Substitutions in a minibinder against a Fido domain-containing protein

The target, a Fido domain-containing protein: MVSDNIVMKIHKQYLTETNEQILLRHKKRTGEPVYIGIIQKNMDEVLTMINNVGNSGNKEQDLLEITAHILGVITLKQPFLDGNRRTGIIAAGKFLRDNGYDLDIDPEEENSELRSMLRRTKNRMLTLNQEVMGQLSFYISKRMKEHEPRR

The starting minibinder, 72 residues long: DQAEIDEAIKQALLAALREAARQATDPEKKRLLRALIRKVLDQPESPSFDFADDTPKEFYARIYRIAVQIVQ

Modelled complex:
């Protein structure tokens, strides 16, 4: 049976709840100020861009493309006032897990190769840079593994 | 000298944000603009979620871009 579940839409509510939970937990743990808010126009663009990719018909290739866009597009469009990078990482991980894969990326890691790539994406205002997206896809592909079946 | 330029940019941004917040009639837009004002005033920021190594100029430019998106 060929599953087409990998074409599942990324919902606005999922991203919003993830972002809010991350920021509130951070505030509670550290006492640092957080800034909760959604720029609706940017969020609409994020959802459109993410939900229009991953249509090749090859499950792993489509999951990789969608995952790379979750990370890159949220960083590019900055739909949240704060926490865009971590929201992207955690949402991508949950998306992959729902599709039978684990993503081995630590959202708390600083000074990482991923952070550097996302910084380059952040500095683009209009469109995704294909070279950076290629680097991001390669980075994810080495950290994306089929979830081991339950014993 | 660079610090004087950055401070001038900051004050110009704050003035623009405050005026935009006063003019906004949508309560959510007004709240978002006020949140941006607080973010500018609170510097520097938690490294946990955004790129904390922005220069002041990069940070102010991003806040300005976000404000433009809010008021559109």
């Amino acid at each position: 049976m060929v599953s087409d579940n990998i074409v599942m839409k990324i919902h606005k509510q999922y991203l919003t709840e993830t972002n809010e939970q991350i920021l509130l937990r951070h505030k509670k743990r550290t006492g640092e100020p957080v800034y909760i808010g959604i720029i609706q126009k940017n969020m609409d663009e994020v959802l459109t861009m993410i939900n229009n990719v991953g249509n090749s018909g090859n499950k792993e290739q489509d999951l990789l493309e969608i995952t790379a866009h979750i990370l890159g597009v949220i960083t590019l469009k900055q739909p949240f006032l704060d926490g865009n990078r971590r929201t992207g990482i955690i949402a991508a991980g949950k998306f992959l897990r729902d599709n039978g894969y684990d993503l081995d990326i630590d959202p708390e890691e600083e000074n990482s190769e991923l952070r550097s790539m996302l910084r380059r994406t952040k500095n683009r205002m209009l469109t995704l840079n294909q070279e950076v997206m290629g680097q991001l896809s390669f980075y994810i592909s080495k950290r994306m593994k089929e979830h081991e079946p339950r014993r | 000298d660079q610090a004087e330029i950055d401070e001038a940019i900051k004050q110009a941004l704050l003035a623009a944000l405050r005026e935009a917040a006063r003019q906004a009639t949508d309560p959510e837009k007004k709240r978002l603009l006020r949140a941006l004002i607080r973010k500018v005033l609170d510097q520097p920021e938690s490294p946990s979620f955004d790129f904390a190594d922005d220069t002041p100029k990069e940070f102010y430019a991003r806040i300005y871009r976000i404000a433009v998106q809010i008021v559109q």

The site includes two target loops, around Tyr35 and Leu81, and helices bearing target His26, Arg85, Arg86, Arg115, Arg119 and Lys122. The binder meets this largely basic surface with its second and third helices and the loop between them. All structures and binding outcomes here are computer predictions, not measurements.

Each design is made from the baseline, the best design so far, and compared with it. Residues belong to the binder unless marked as the target's.

1. Problem: Is the Asp42 to Met design expected to keep, gain or lose binding? Solution: It is likely to keep it, and the baseline stays. In the second helix, Asp42 rests against target Tyr35 and hydrogen bonds to it, while Met only grazes target Pro33 and Tyr35. New contacts from Asp50 to target Gly83, Asn84 and Arg85 may offset the lost bond.

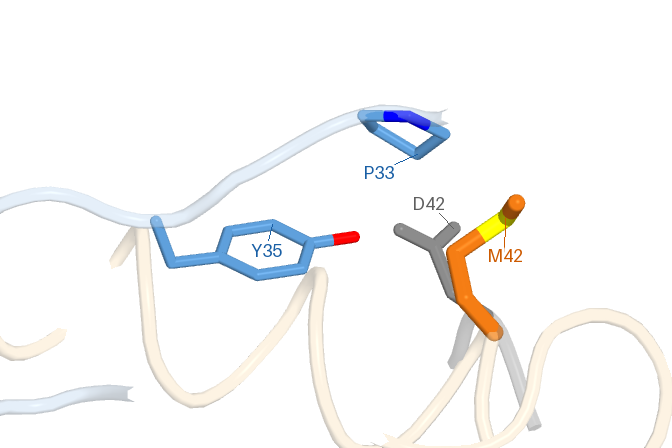
Asp42 to Met, with the old side chain in gray, the new one in orange, and target Pro33 and Tyr35 in blue. Throughout, dashed lines are the polar contacts of just the one model drawn; a bond that most other predictions lack is treated as absent in the text.

2. Problem: Does Leu32 to Arg bring stronger predicted binding than the baseline's? Solution: No, predicted binding weakens. Leu32, in the second helix, nestles against target Gly37 and Leu81. The Arg design cannot be placed reliably, so it is only an inference that a long, charged side chain fits this nonpolar spot poorly. Leu stays.

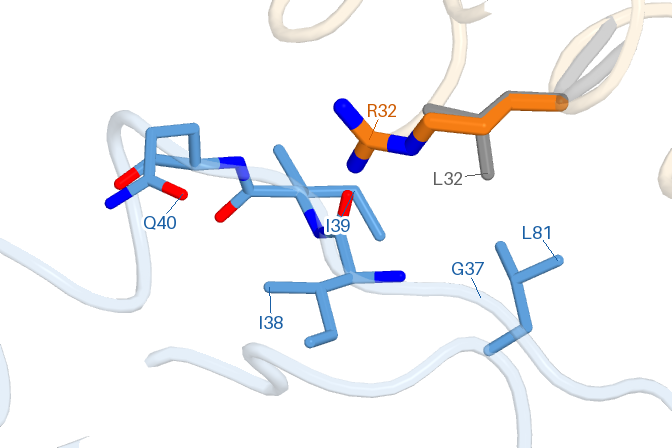
Leu32 to Arg, laid onto the baseline's pose, near target Gly37, Ile39 and Leu81.

3. Problem: Is Arg62 to Lys predicted to be favourable or unfavourable for binding? Solution: Neither; it looks neutral, and Arg stays. In the third helix, Arg62 lies against target Lys122 despite their like charges. Lys remains positive and just brushes target Asn123, so lost packing and eased repulsion may cancel.

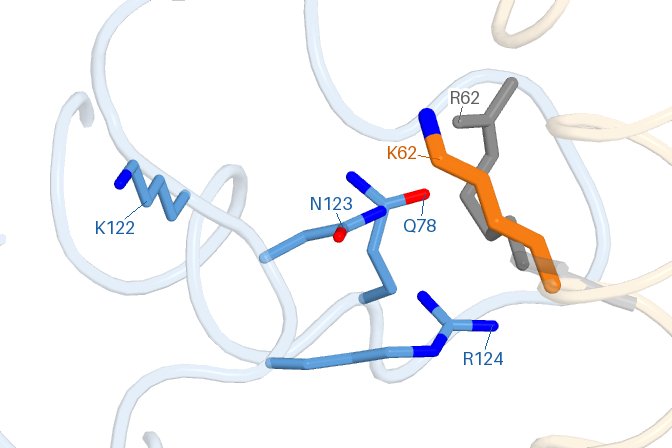
Arg62 to Lys, with target Gln78, Lys122 and Asn123.

4. Problem: Does the Gln72 to Glu design outperform the baseline in modelled binding? Solution: No, they perform alike, and Gln stays. Either version of this terminal residue makes only glancing contact with target Lys41, probably too little for the added negative charge to matter.

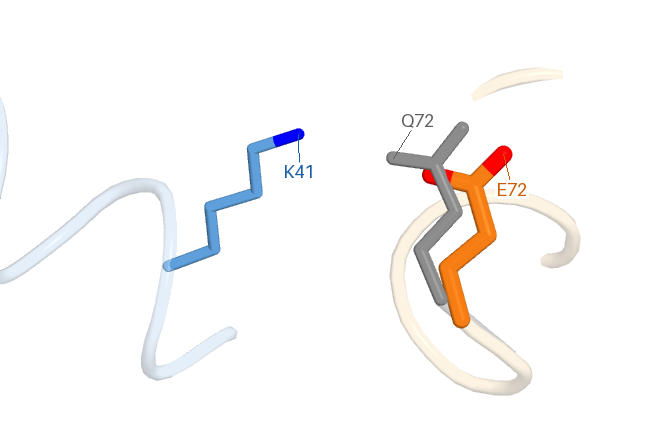
Gln72 to Glu, beside target Lys41.

5. Problem: How does Leu32 to Phe affect binding? Solution: Unfavourably: predicted binding suffers, and Leu stays. Where Leu fits against target Gly37 and Leu81, Phe leaves the binder's position uncertain. Taken with the Arg result, this suggests that size and shape matter here, and that being nonpolar is not enough.

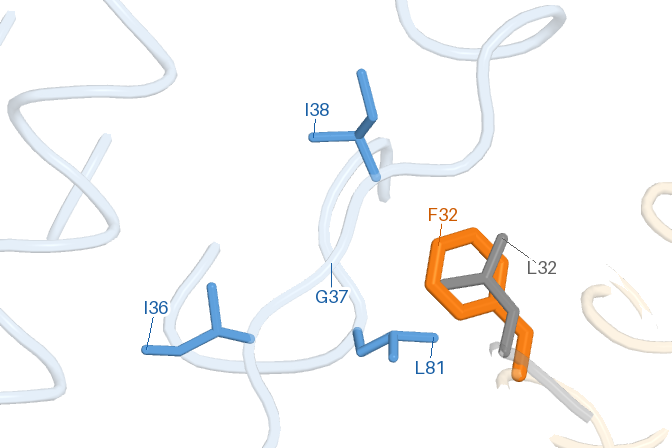
Leu32 to Phe, with target Ile36, Gly37, Ile38 and Leu81.

6. Problem: Compared with the baseline, does combining Ser48 to Asp, Asp54 to Gln and Ile70 to Phe improve binding? Solution: No, computed binding declines, and none is kept. In the baseline's loop, Ser48 makes backbone hydrogen bonds to target Arg85 and Arg86, and Asp54 forms a salt bridge with target Lys122. Ile70, in the third helix, meets target Ile39. Losing a charge pair or crowding that contact could hurt, but the new arrangement is unresolved and no single substitution can be blamed.

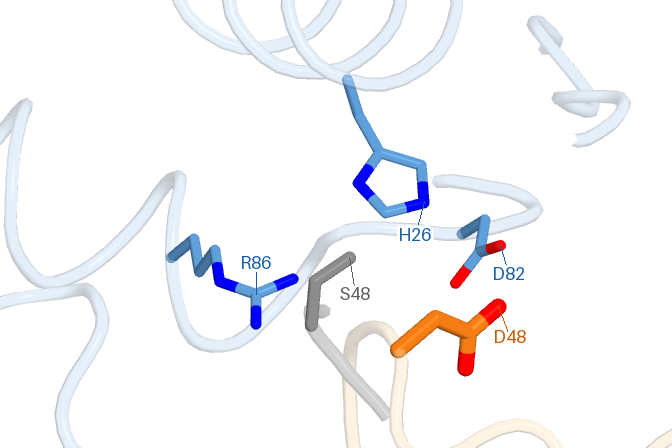
Ser48 to Asp, with target His26, Asp82 and Arg86.

7. Problem: Should a design with Ala35 to Trp, Arg38 to Trp and Phe51 to Leu keep, gain or lose binding? Solution: It is predicted to lose a great deal, and all three are dropped. In the second helix, Ala35 and Arg38 scarcely reach target Tyr35. The loop's Phe51, however, sits among target Thr75, Arg85, Arg115, Leu118, Arg119 and Lys122. Leu may underfill that space, or the tryptophans may crowd the helix face; no dependable structure emerges, and their effects cannot be separated.

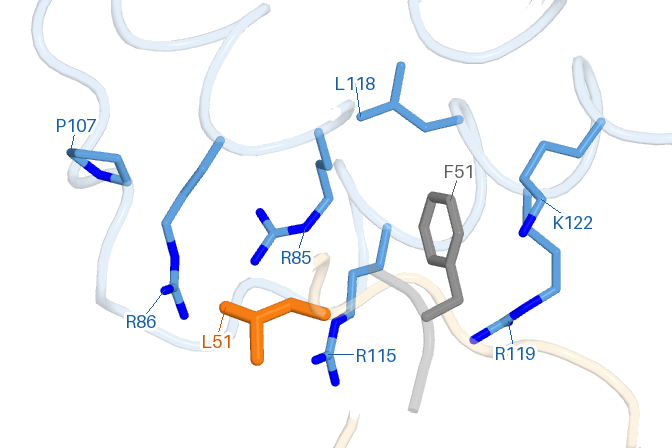
Phe51 to Leu, among target Arg85, Arg115, Leu118, Arg119 and Lys122.

8. Problem: Does Ser46 to Tyr bring stronger binding than the baseline's? Solution: Yes, much stronger binding is predicted, and this becomes the baseline. In the loop, Ser46 touches and hydrogen bonds to target His26. Tyr instead lies against target Glu32 and Pro33, while Phe49 gains a backbone hydrogen bond to target Asp82. Aromatic rings pack well against proline, which may help seat the loop.

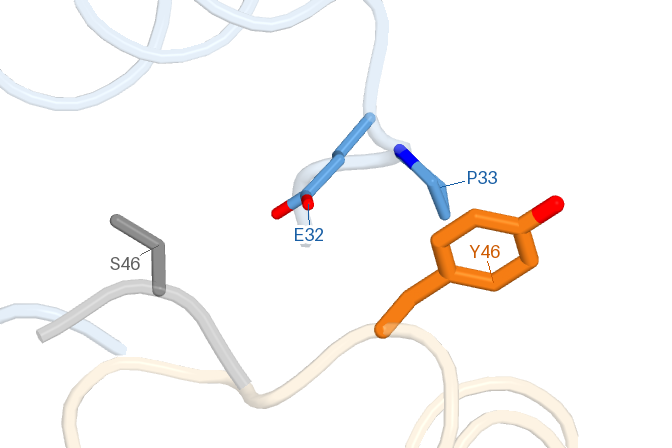
Ser46 to Tyr, with the old binder laid onto the new pose, beside target Glu32 and Pro33.

9. Problem: Is Lys39 to Met favourable or unfavourable for predicted binding? Solution: Favourable, and the baseline takes Met. In the second helix, Lys39 touches target Tyr35, hydrogen bonds to the backbone of target Leu81 and forms a salt bridge with target Asp82. Met keeps only the first contact. Elsewhere, Leu36 leaves target Leu81 and Asp54 loses its bridge to target Lys122, but Asp50 gains hydrogen bonds to target Gly83, Asn84 and Lys122. These mixed changes do not clearly explain the gain.

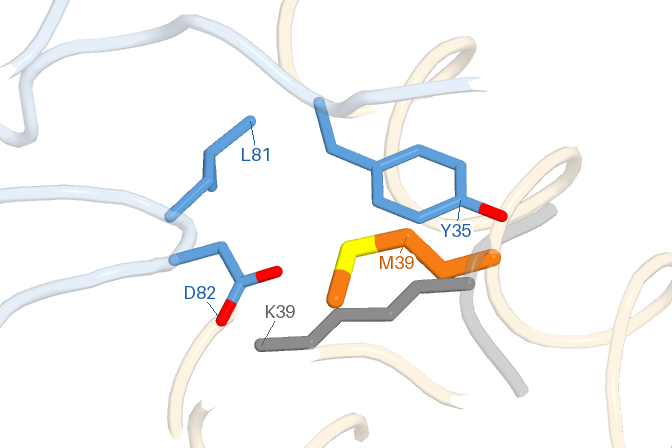
Lys39 to Met, with target Tyr35, Leu81 and Asp82.

10. Problem: Does a design with Met39 to Lys, Arg62 to Thr and Gln69 to Ala outperform the baseline at binding? Solution: Yes, it is predicted to, and all three carry forward. Lys39 recovers its earlier bonds, and Leu36 again meets target Leu81. Thr62 gives up Arg's hydrogen bond to target Asn123 and makes one to target Lys122, with no like charge to repel it. In the same helix, Ala69 loses Gln's hydrogen bond to target Asn42. Relief of repulsion plausibly helps, but the credit belongs to the combination, especially as Met39 ranks above Lys in the previous design.

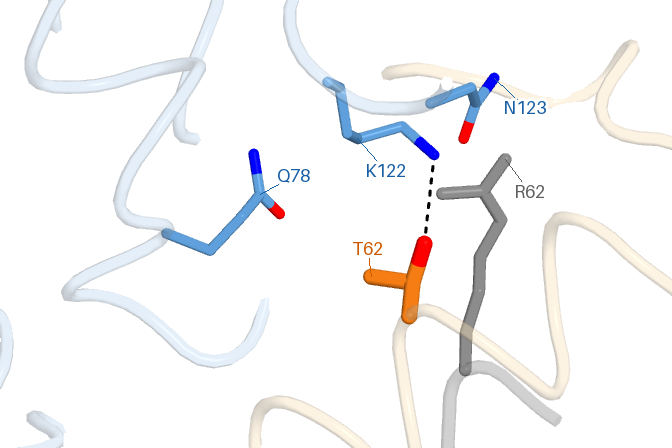
Arg62 to Thr, with target Gln78, Lys122 and Asn123.

11. Problem: What is the effect of Glu58 to Gln on binding? Solution: Unfavourable: modelled binding suffers, so Glu stays. In the third helix, Glu58 forms a salt bridge with target Arg119 and touches target Asn123. Gln, nearly the same size, keeps the packing but loses the bridge. This points to the charge as the useful feature, although Asp50's contacts also shift.

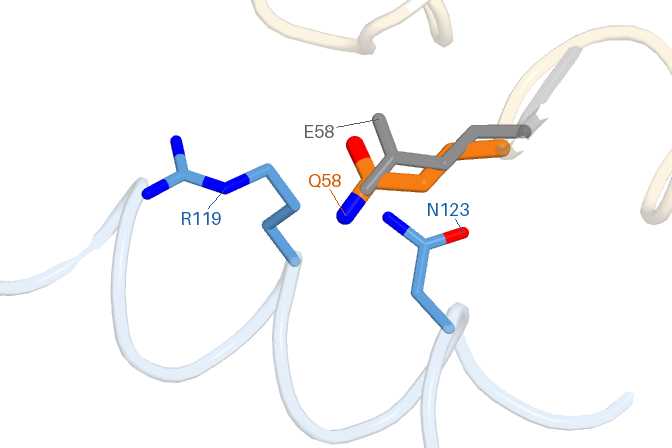
Glu58 to Gln, beside target Arg119 and Asn123.

12. Problem: Against the baseline, does the Arg65 to Phe version have improved binding? Solution: No, predicted binding is on a par, and Arg stays. From the third helix, Arg65 hydrogen bonds to the backbone of target Leu76 and Lys122. Phe cannot make those bonds but leans on target Lys77, which may compensate.

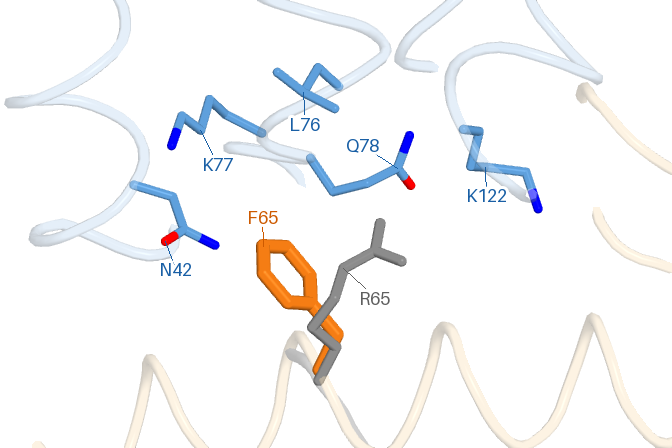
Arg65 to Phe, with target Leu76, Lys77 and Lys122.

13. Problem: Is Arg38 to Gln expected to keep, gain or lose binding? Solution: It is likely to keep it, leaving the baseline unchanged. Both side chains merely skim target Tyr35, so the positive charge at this position seems to contribute little.

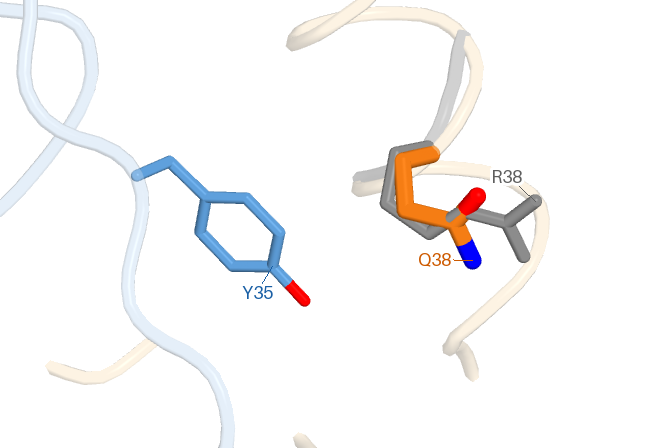
Arg38 to Gln, beside target Tyr35.

14. Problem: Does Leu36 to Arg strengthen binding relative to the baseline? Solution: No, predicted binding weakens sharply, and Leu stays. Leu36, a helical turn from Leu32, also presses against target Leu81. The Arg design has no trustworthy placement, but burying a charge in this nonpolar cluster would probably be costly.

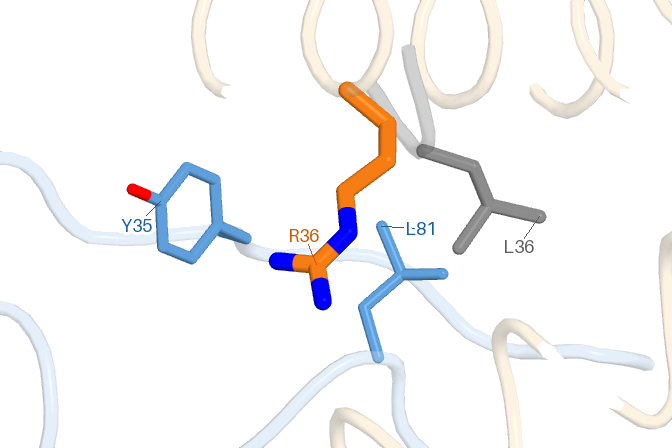
Leu36 to Arg, laid onto the baseline's pose, near target Tyr35 and Leu81.

15. Problem: Is Phe49 to Pro favourable or unfavourable for computed binding? Solution: Favourable, and it joins the baseline. In the loop, Phe49 contacts target Ile22, Leu23, His26 and Arg86, with backbone hydrogen bonds to target Asp82 and Arg86. Pro retains the packing against target His26 and Arg86, and its backbone bonds to target Arg85 instead. Reduced packing does not explain a gain; proline may stiffen the loop in a suitable shape.

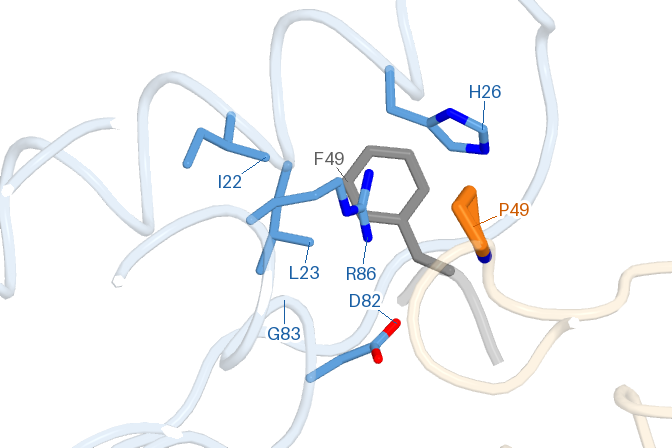
Phe49 to Pro, with target Ile22, Leu23, His26 and Arg86.

16. Problem: Does the Arg65 to His design outperform the baseline at binding? Solution: No, they are predicted to perform alike, and Arg stays. The shorter His loses the bonds to the backbone of target Leu76 and Lys122 and hardly reaches target Leu126. Together with the Phe result, this suggests those bonds are dispensable.

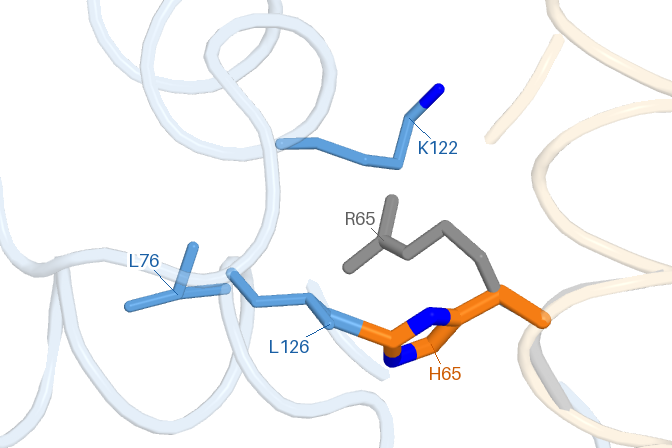
Arg65 to His, with target Leu76, Lys122 and Leu126.

17. Problem: What does Leu32 to Pro do to binding? Solution: The effect is unfavourable: predicted binding suffers, and Leu stays. Pro still meets target Leu81 but loses target Gly37, and neighbouring Arg31 loses its hydrogen bond to the backbone of target Ile36. Proline's short reach and tendency to distort helices may both contribute.

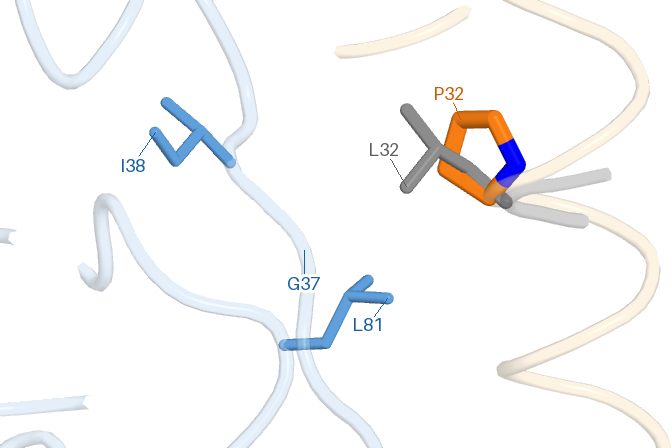
Leu32 to Pro, with target Gly37, Ile38 and Leu81.

The best overall is design 15: DQAEIDEAIKQALLAALREAARQATDPEKKRLLRALIRKVLDQPEYPSPDFADDTPKEFYATIYRIAVAIVQ

It differs from the start by Ser46 to Tyr, Phe49 to Pro, Arg62 to Thr and Gln69 to Ala. Its predicted binding is far better than the start's, and its interface is modelled with confidence.

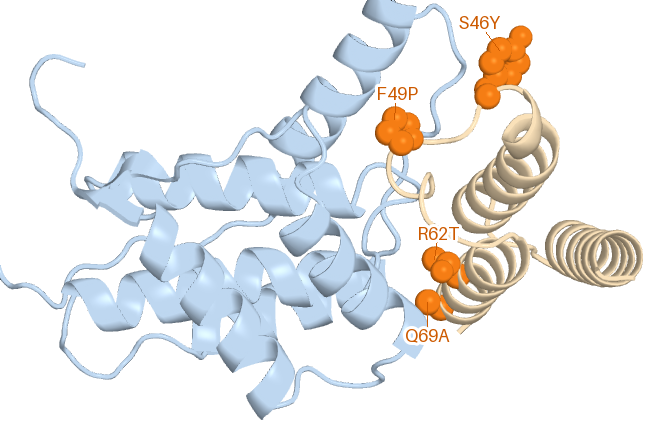
The whole final complex, with the target pale blue, the binder pale orange and side chains that differ from the start as orange spheres.

What does this target want from a binder? On the second helix, the predictions favour leucines at positions 32 and 36, against target Leu81. In the loop, they favour aromatic Tyr46 against target Glu32 and Pro33, and compact Pro49 beside target His26 and Arg86. Position 39 is less settled: Met wins as a single substitution, but Lys belongs to the best combination.

Facing the target's basic helices, the predictions favour acidic side chains. The clearest evidence is for Glu58, paired with target Arg119; Asp50, Asp53 and Asp54 also form salt bridges in the final model. Phe51 against target Lys122, and Ile66 and Ile70 against target Ile39, add packing, though none is tested alone. Small, uncharged Thr62 and Ala69 are supported only as part of a combination.

Positions 38, 42, 65 and 72 tolerate the single substitutions tried, without gain. The predictions argue against Arg, Phe or Pro at position 32, against neutralising Glu58, and most strongly against Arg at position 36 or combining tryptophans at 35 and 38 with Leu at 51.